Researcher: A tryptophan on one of the target's helices stands out here, with binder side chains gathered around it. The target is a putative glycosyltransferase from Microbacteriaceae, possibly a single domain, and the minibinder has two helices and 63 residues.

Target: MSERVGMVVPTIGGRPEYLPLALQSIRDAGKAYVILVGNKGFDASEFLASGLIDKYLDEPEPGLAAKINFGFRALPKDIRFINWLGDDDLLTPGSLTAATERLAQPDEPVLVFGGCEYIDPNGKPIFTNKSGPWAVPLLRVGPQLIPQPGALYRRDAFERVGGLSNKFGWAFDFELFYSLSEIGKAVYIPKVLANFRWHPGSLSVSRRRESVNEASAVRKAHLPKLLRPISELWEWPVRQATYIAGLRVSKKLKK

Starting binder: MSKEESLYHAYNLLGMILAQEKGPEFDKYYERSKKSLKGRIEFALFVIKYLIELRIKFYKIFG

Structure prediction before any mutation:
């Protein structure tokens, strides 16, 4: 085991019942250097004393991506493979070891991912996103189907693509995986590598059209400069056709 | 979590659920797409159908 793994756990302190479980799941998943990144005044002393984390940092800038980037920059220089884990998510036992072993293969993938099981606040399974190797080409046109929890990627590739973007606020995992897939091989492991905790009410939304515009904006930002002005020739008609089809189905159902 | 962030996660979640329902077809058409131009066209058409169905379901739930 010569390749070292770094894991960043961002927290605002709002998940005290879940954070210890998330940290323990990393220890059960494999060897990693773990940095917990929180706010000023957060008391990390018990996590340091118990060995659940190796380092605590407070991040002065707001935003999830800022905390994650800050933690990644603070990892020891010999760390080669990285990811972050939400403070309410879990890694499955042995998953980090499996991802590390695949990432270290001679074909030198830049990103490894697997399946992710969705769990309720009590940890009970809801459904499993098995994902698949086809999730990689869908980055170009569809929803983000690569589970972020349980993924692992090369630190040097992450740095080459410029780290996590703050441009979109909520699509930075999508932009990261899109950017990584442009510079190297993304590889699927047919194994559930993580659990994603789903909280009731987290999907309450009022503006349906705007969410898909973010995915289009990410794809447009990755076009060559010459093609960016004309991307609406295909993005807009696809968005309108899909919207119109949705309206027609809604009308039929109301009848 | 902002409303825009919730919409992004809802779209991806519905995409995941629909993709699980269509898993065998995704696997089949993806494998064919690696073998021939006809297979690539078939996979592209399948993906378009999937995206249309996803948007219809998304609007049906959040409309």
């Amino acid at each position: 085991m010569s390749e070292r793994v770094g894991m960043v756990v961002p927290t605002i302190g709002g998940r005290p019942e879940y954070l210890p479980l998330a940290l323990q799941s990393i220890r059960d998943a494999g060897k990693a250097y773990v940095i917990l990144v929180g706010n000023k005044g957060f008391d990390a002393s018990e996590f340091l004393a118990s060995g659940l984390i190796d380092k605590y940092l407070d991040e002065p800038e707001p935003g999830l991506a800022a905390k994650i980037n800050f933690g990644f920059r603070a990892l020891p220089k010999d760390i080669r493979f990285i990811n972050w884990l939400g403070d309410d998510d879990l890694l499955t036992p042995g998953s980090l070891t499996a991802a590390t072993e695949r990432l270290a293969q001679p074909d030198e993938p830049v990103l490894v991912f697997g399946g992710c099981e969705y769990i309720d606040p009590n940890g009970k399974p809801i459904f499993t996103n098995k994902s698949g190797p086809w999730a990689v080409p869908l980055l170009r046109v569809g929803p983000q189907l690569i589970p972020q929890p349980g993924a692992l990627y090369r630190r040097d590739a992450f740095e080459r693509v410029g780290g996590l973007s703050n441009k979109f606020g909520w699509a930075f995992d999508f932009e990261l995986f899109y950017s990584l897939s442009e510079i190297g091989k993304a590889v699927y492991i047919p194994k559930v590598l993580a659990n994603f905790r789903w909280h009731p009410g987290s999907l309450s939304v009022s503006r349906r059209r705007e969410s898909v515009n973010e995915a289009s904006a990410v794809r447009k930002a990755h076009l060559p400069k010459l093609l960016r002005p004309i991307s609406e020739l295909w993005e807009w008609p696809v968005r309108q056709a899909t919207y119109i089809a949705g309206l027609r189905v809604s009308k039929k159902l109301k009848k | 979590m902002s409303k825009e962030e919730s919409l992004y996660h809802a779209y991806n979640l519905l995409g995941m659920i629909l993709a699980q329902e269509k898993g065998p077809e995704f696997d089949k058409y993806y494998e064919r797409s690696k073998k021939s131009l006809k297979g690539r066209i078939e996979f592209a058409l399948f993906v378009i159908k999937y995206l249309i169905e996803l948007r219809i379901k998304f609007y049906k739930i959040f409309g």

Modeller: That tryptophan is Trp134. Residues numbered above 63 are the target's, and lower ones the binder's unless I say otherwise. Every structure and outcome here is a model's prediction, not an experimental measurement. Each design is compared with the best so far, the reference.

Researcher: On helix 2, Leu54 rests against Pro143. What does p.Leu54Lys do?

Modeller: The design is far less likely to bind, by the model, which finds no reliable placement for it. Lysine probably brings a charge into a spot suited to nonpolar packing. Leu54 stays.

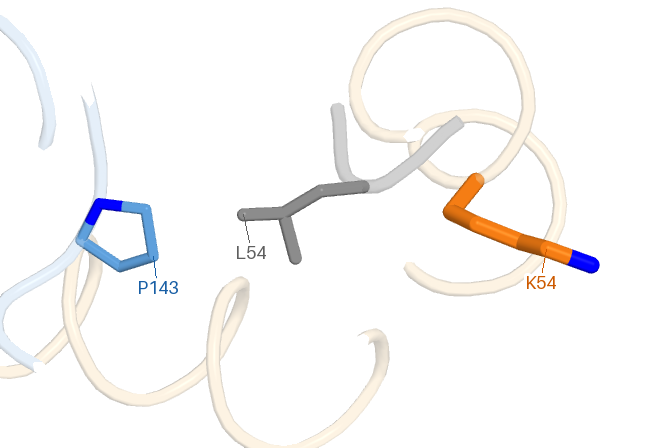
The p.Leu54Lys swap by target Pro143, overlaid on the earlier pose, with the old side chain gray, the new one orange and target residues blue. Dashes in these pictures mark polar contacts in a single prediction; the description keeps to bonds found in a majority of the models.

Researcher: On helix 1, Gln20 touches Asn129 and Lys130 and hydrogen-bonds to the Lys130 backbone, while Tyr30 lies against Pro133, Trp134 and Pro137. What about p.Gln20Trp with p.Tyr30Phe?

Modeller: The pair is predicted to destabilize the complex severely and is dropped. The binder shifts. Phe30 keeps the same partners, but Trp20 retains only the packing on Lys130. I suspect the lost hydrogen bond, though this design cannot separate the swaps.

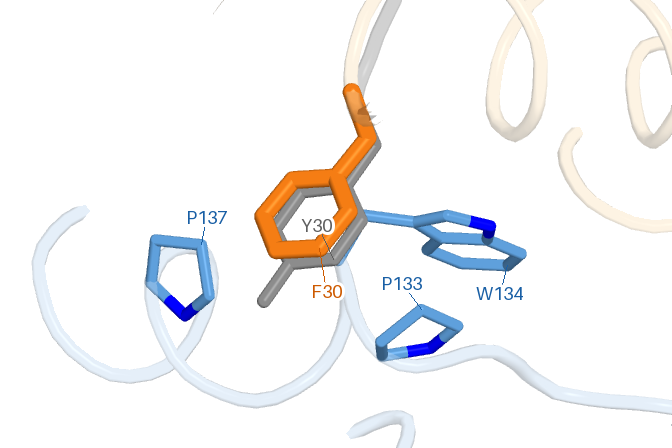
The p.Tyr30Phe swap beside target Pro133, Trp134 and Pro137.

Researcher: Ser2, in the N-terminal loop, has no lasting contact with the target. And p.Ser2His?

Modeller: This design is predicted to bind more tightly and becomes the reference. His2 finds no steady partner either. The pose moves, bringing His9 against Trp170 while Tyr8 loses its hydrogen bond to Asp173 and Leu13 leaves Tyr118. The contacts don't clearly explain the gain.

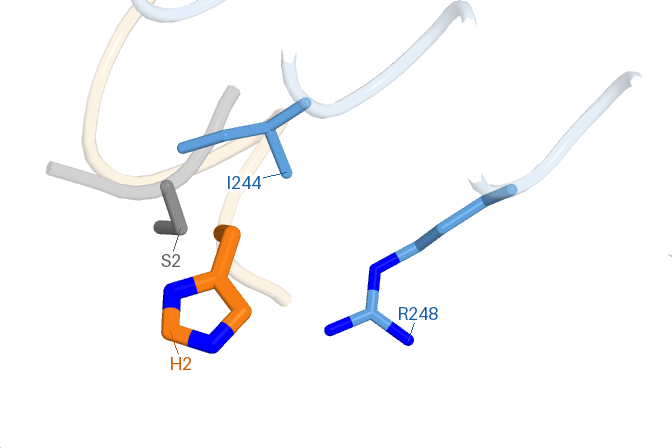
The p.Ser2His swap, with target Ile244 and Arg248.

Researcher: Ala19, on helix 1, touches Trp134. How does p.Ala19Tyr fare?

Modeller: Much weaker binding is predicted, so alanine stays. Tyr19 hydrogen-bonds to Asn129 and the backbones of Lys130 and Ser131, and packs against Ser131, Trp134 and Leu145. But the binder shifts, and Gln20 loses both Asn129 and its bond to Lys130. The large ring seems to win its contacts by displacing its neighbour.

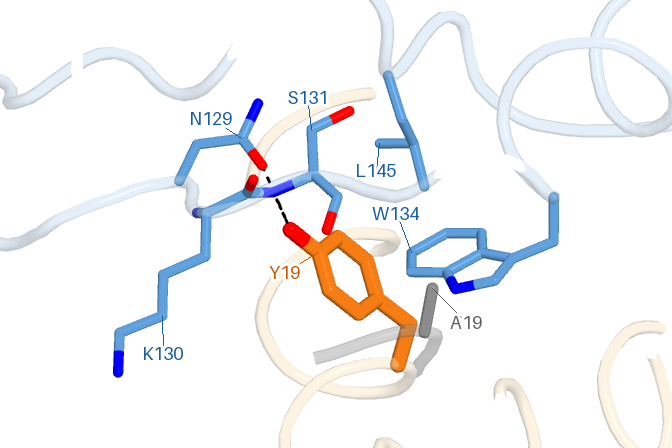
The p.Ala19Tyr swap among target Asn129, Lys130, Ser131, Trp134 and Leu145.

Researcher: Tyr11, on the same helix, lies against Gly142 and Pro143. What happens with p.Tyr11Arg?

Modeller: It is predicted to stabilize the complex, and the reference now carries His2 and Arg11. Oddly, Arg11 sits near Arg219, a like charge. In the shifted pose, Tyr8 regains its bond to Asp173, Glu4 meets Trp170 and Met1 meets Leu64. Any benefit may come from that repositioning more than from arginine's own contacts.

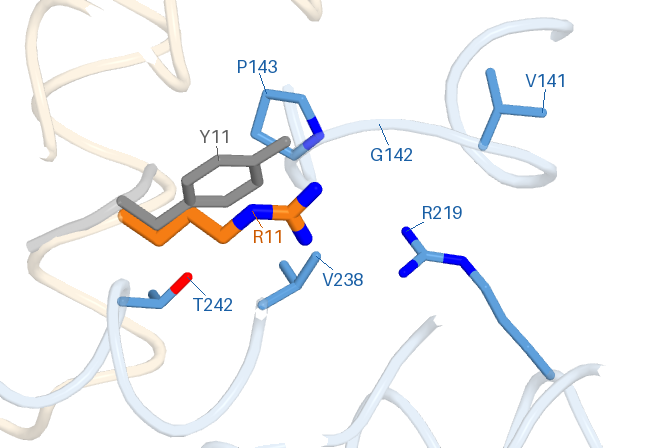
The p.Tyr11Arg swap, with target Gly142, Pro143, Arg219 and Thr242.

Researcher: Neither Leu14 nor Gly23 on helix 1 holds a steady contact. What of p.Leu14Gln with p.Gly23Lys?

Modeller: By the model, this design is more likely to bind, and both swaps join the reference. Gln14 touches Val249, while Lys23 packs on Lys130 and hydrogen-bonds to the Ser131 backbone. Elsewhere, Lys3 reaches Trp170, and Glu4 trades Trp170 for His199 and a salt bridge with the target's Arg15. Lysine also favors a helix more than glycine does, but neither swap can take the credit alone.

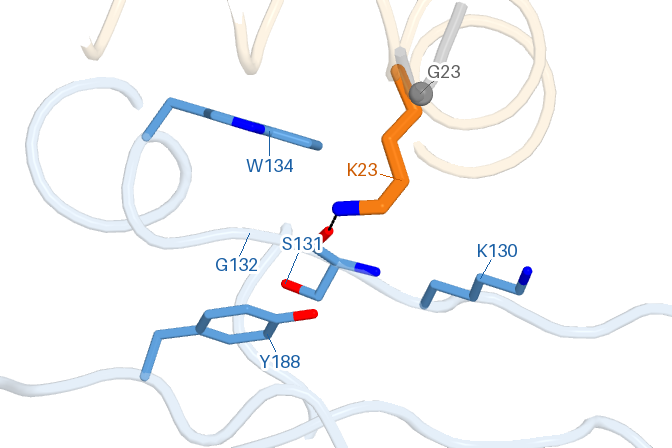
The p.Gly23Lys swap near target Lys130, Ser131 and Trp134.

Researcher: Met16 on helix 1 nestles among Tyr118, Phe127, Asn129 and Leu145, and Leu51 on helix 2 touches Val141. Suppose we combine p.Met16Gln and p.Leu51Gln?

Modeller: Predicted binding is about the same, so the reference stands. Both glutamines keep the old packing. Gln16 adds hydrogen bonds to Tyr118, Asn129 and the Gln144 backbone, and Gln51 to the Val141 backbone, while Glu4 loses its salt bridge. The new bonds may only repay the cost of taking polar groups out of water.

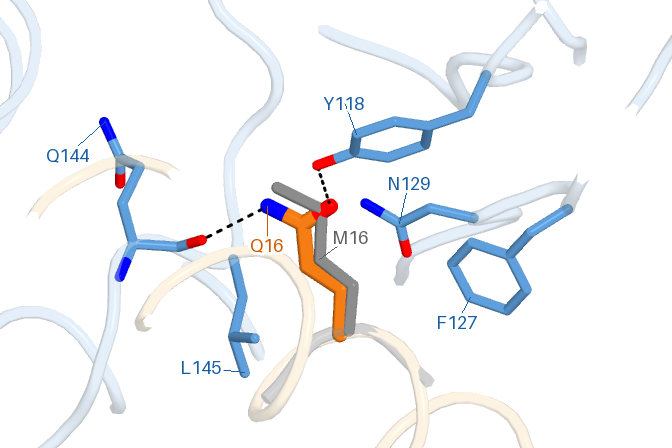
The p.Met16Gln swap among target Tyr118, Phe127, Asn129, Gln144 and Leu145.

Researcher: Tyr30 still lies on Pro133, Trp134 and Pro137. What does p.Tyr30Phe do alone?

Modeller: The complex is predicted to be about as stable, and tyrosine stays. Phe30 keeps those partners, although Tyr50 slips off Pro143. The hydroxyl seems dispensable, which points to Trp20 as the problem in the earlier pair, albeit on a different reference.

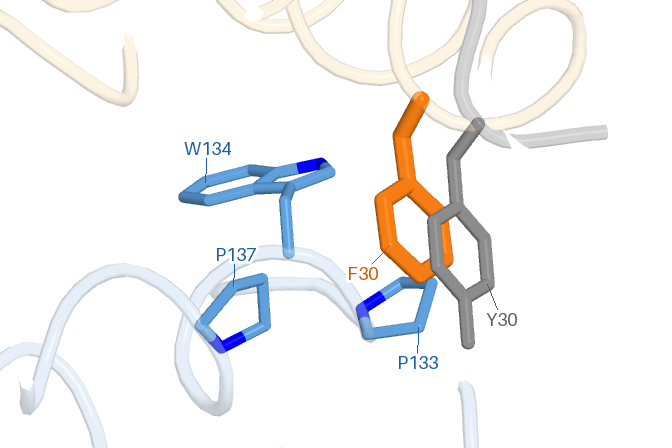
The p.Tyr30Phe swap against target Pro133, Trp134 and Pro137.

Researcher: Gln20 now touches Phe127 and Lys130, still bonded to the latter's backbone. Ile61, late in helix 2, packs against Ile244, Ala245 and Arg248. What about p.Gln20Tyr with p.Ile61His?

Modeller: That design is predicted to bind more weakly and is set aside. Tyr20 keeps the packing but loses the hydrogen bond, as tryptophan did, and His61 has no stable partner. Either loss could be responsible.

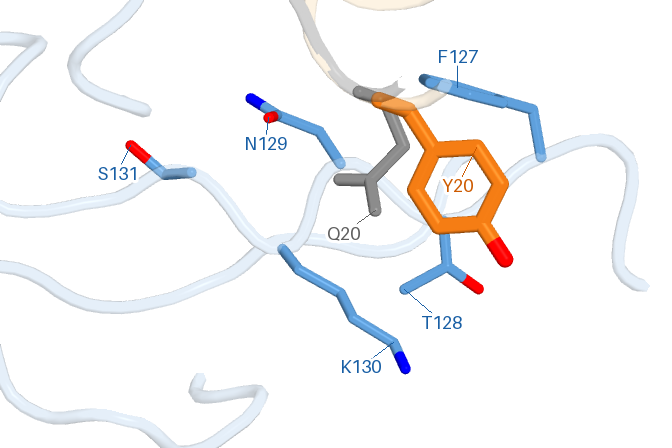
The p.Gln20Tyr swap beside target Phe127, Asn129 and Lys130.

Researcher: Leu7, early in helix 1, touches Tyr243, and Phe62, at the end of helix 2, touches Ile244. And p.Leu7Ala with p.Phe62Tyr?

Modeller: The model finds binding about as likely, so neither is kept. The binder moves, leaving Ala7 grazing Arg208 and Ser211, and Tyr62 just brushing Leu203, Val205 and Arg208. His2 and Glu4 let go of the target's Arg15, and Lys3 of Trp170. These contacts at the binder's ends seem replaceable.

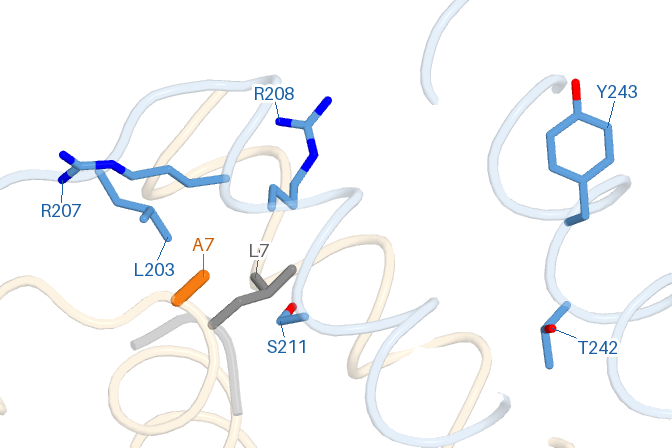
The p.Leu7Ala swap, with target Arg208, Ser211 and Tyr243.

Researcher: With Phe62 still on Ile244, what comes of p.Phe62Asp?

Modeller: Predicted stability hardly changes, and the reference holds. Asp62 makes no lasting contact, and Tyr50 leaves Pro143. So near the terminus, the charge can probably face water, and the ring appears to contribute little.

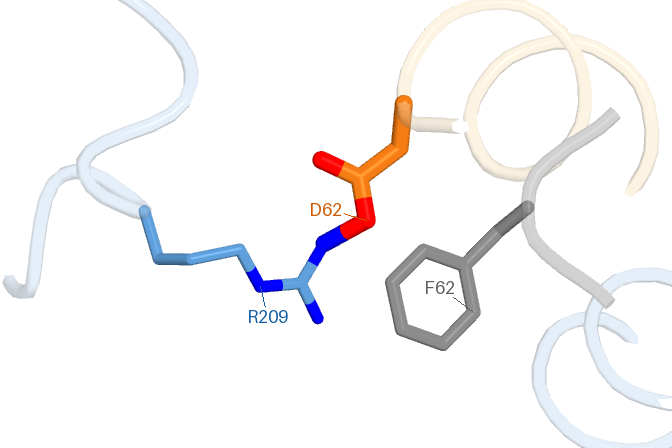
The p.Phe62Asp swap, with target Arg209.

Researcher: Leu13, on helix 1, sits among Tyr118, Phe127, Trp198 and Val249. How about p.Leu13Met?

Modeller: It is predicted to bind about as tightly, so leucine remains. Met13 keeps the aromatic partners but not Val249, and a shift undoes the same N-terminal contacts with the target's Arg15 and Trp170. Either flexible, nonpolar side chain seems to suit these rings.

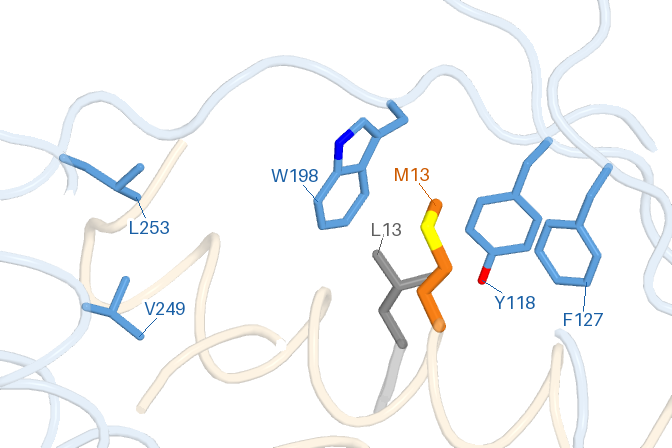
The p.Leu13Met swap among target Tyr118, Phe127, Trp198 and Val249.

Researcher: Also on helix 1, Ala10 skims Trp198 and Gly246, and Phe26 packs against Trp134 and Leu138. What do p.Ala10Ile and p.Phe26Ala do together?

Modeller: They are predicted to destabilize the complex greatly, and both are discarded. The pose changes, Ile10 finds no steady contact, and Ala26 keeps Trp134 but loses Leu138. Removing the ring may leave a hydrophobic gap, or isoleucine may crowd its site; the pair doesn't tell us which.

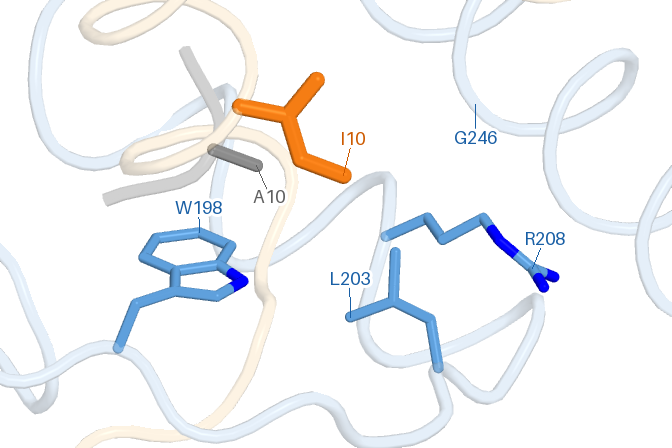
The p.Ala10Ile swap, with target Trp198, Leu203, Arg208 and Gly246.

Researcher: Gln14 touches Val249. What about p.Gln14His?

Modeller: No real change in binding is predicted, and glutamine stays. His14 has no consistent partner, while Ala19 loses Leu145 and Tyr50 loses Pro143. The Val249 contact appears to matter little.

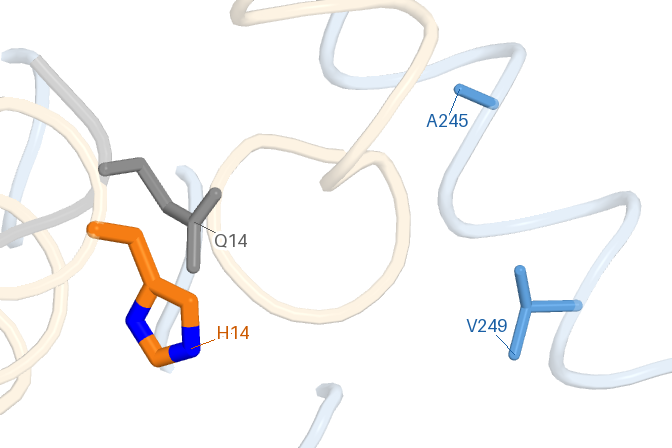
The p.Gln14His swap near target Ala245 and Val249.

Researcher: In the reference, Arg11 now packs against Asn213 and Thr242, and Gln14 against Val249. What if p.Arg11Tyr and p.Gln14Leu restore the starting residues?

Modeller: The design is about as likely to bind, by the model, and the reference is unchanged. The binder shifts, Tyr11 returns to Pro143, and Leu14 has no steady contact. The N-terminal links to the target's Arg15 and Trp170 break, while Phe62 gains Ala245 and Val249. Only His2 and Lys23 now differ from the start, which suggests that Lys23 carried its pair's gain and that Arg11's benefit depends on context.

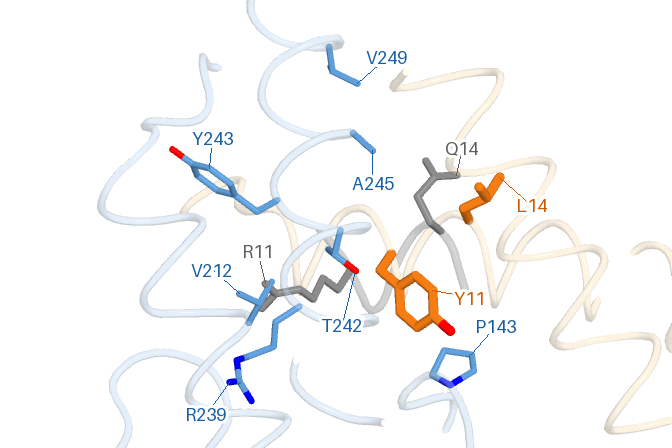
The p.Arg11Tyr and p.Gln14Leu swaps, with target Pro143, Thr242 and Val249.

Researcher: Which design is best overall?

Modeller: The one with p.Ser2His, p.Tyr11Arg, p.Leu14Gln and p.Gly23Lys. It is predicted to bind far more tightly than the start, and its modelled interface is confident.

Final binder: MHKEESLYHARNLQGMILAQEKKPEFDKYYERSKKSLKGRIEFALFVIKYLIELRIKFYKIFG

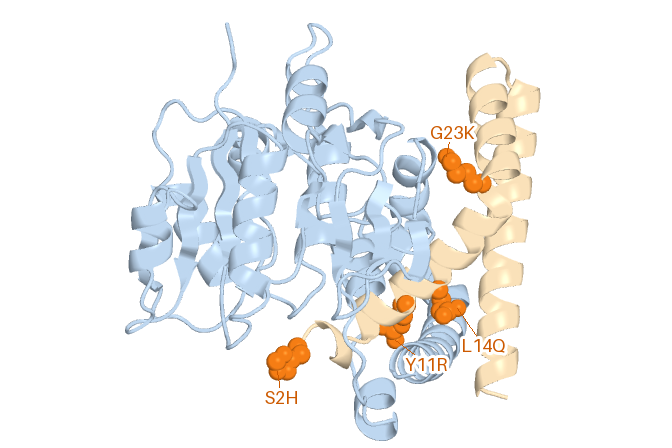
The whole final complex, with the target pale blue, the binder pale orange and the side chains that differ from the start as orange spheres.

Researcher: So what does this target want from a binder?

Modeller: The predictions favor nonpolar cover from Trp134 to Pro143: Phe26, a ring at 30, and Leu54. Position 13 suits leucine or methionine against the target's aromatics, and 16 takes methionine or, alongside Gln51, glutamine. The backbone at Lys130 and Ser131 is best met by long hydrogen-bond donors, Gln20 and Lys23, with a small residue at 19. Tyr8 and Asn12 bond to Asp173 and Gln144, though neither is tested by a swap. His2 is favored for unclear reasons, while 7, 11, 14 and 62 look more forgiving.

The predictions argue against lysine at 54, tyrosine at 19 and, probably, aromatics at 20. They also disfavor Ile10 with Ala26, and His61 with Tyr20, although the blame within those pairs is unresolved.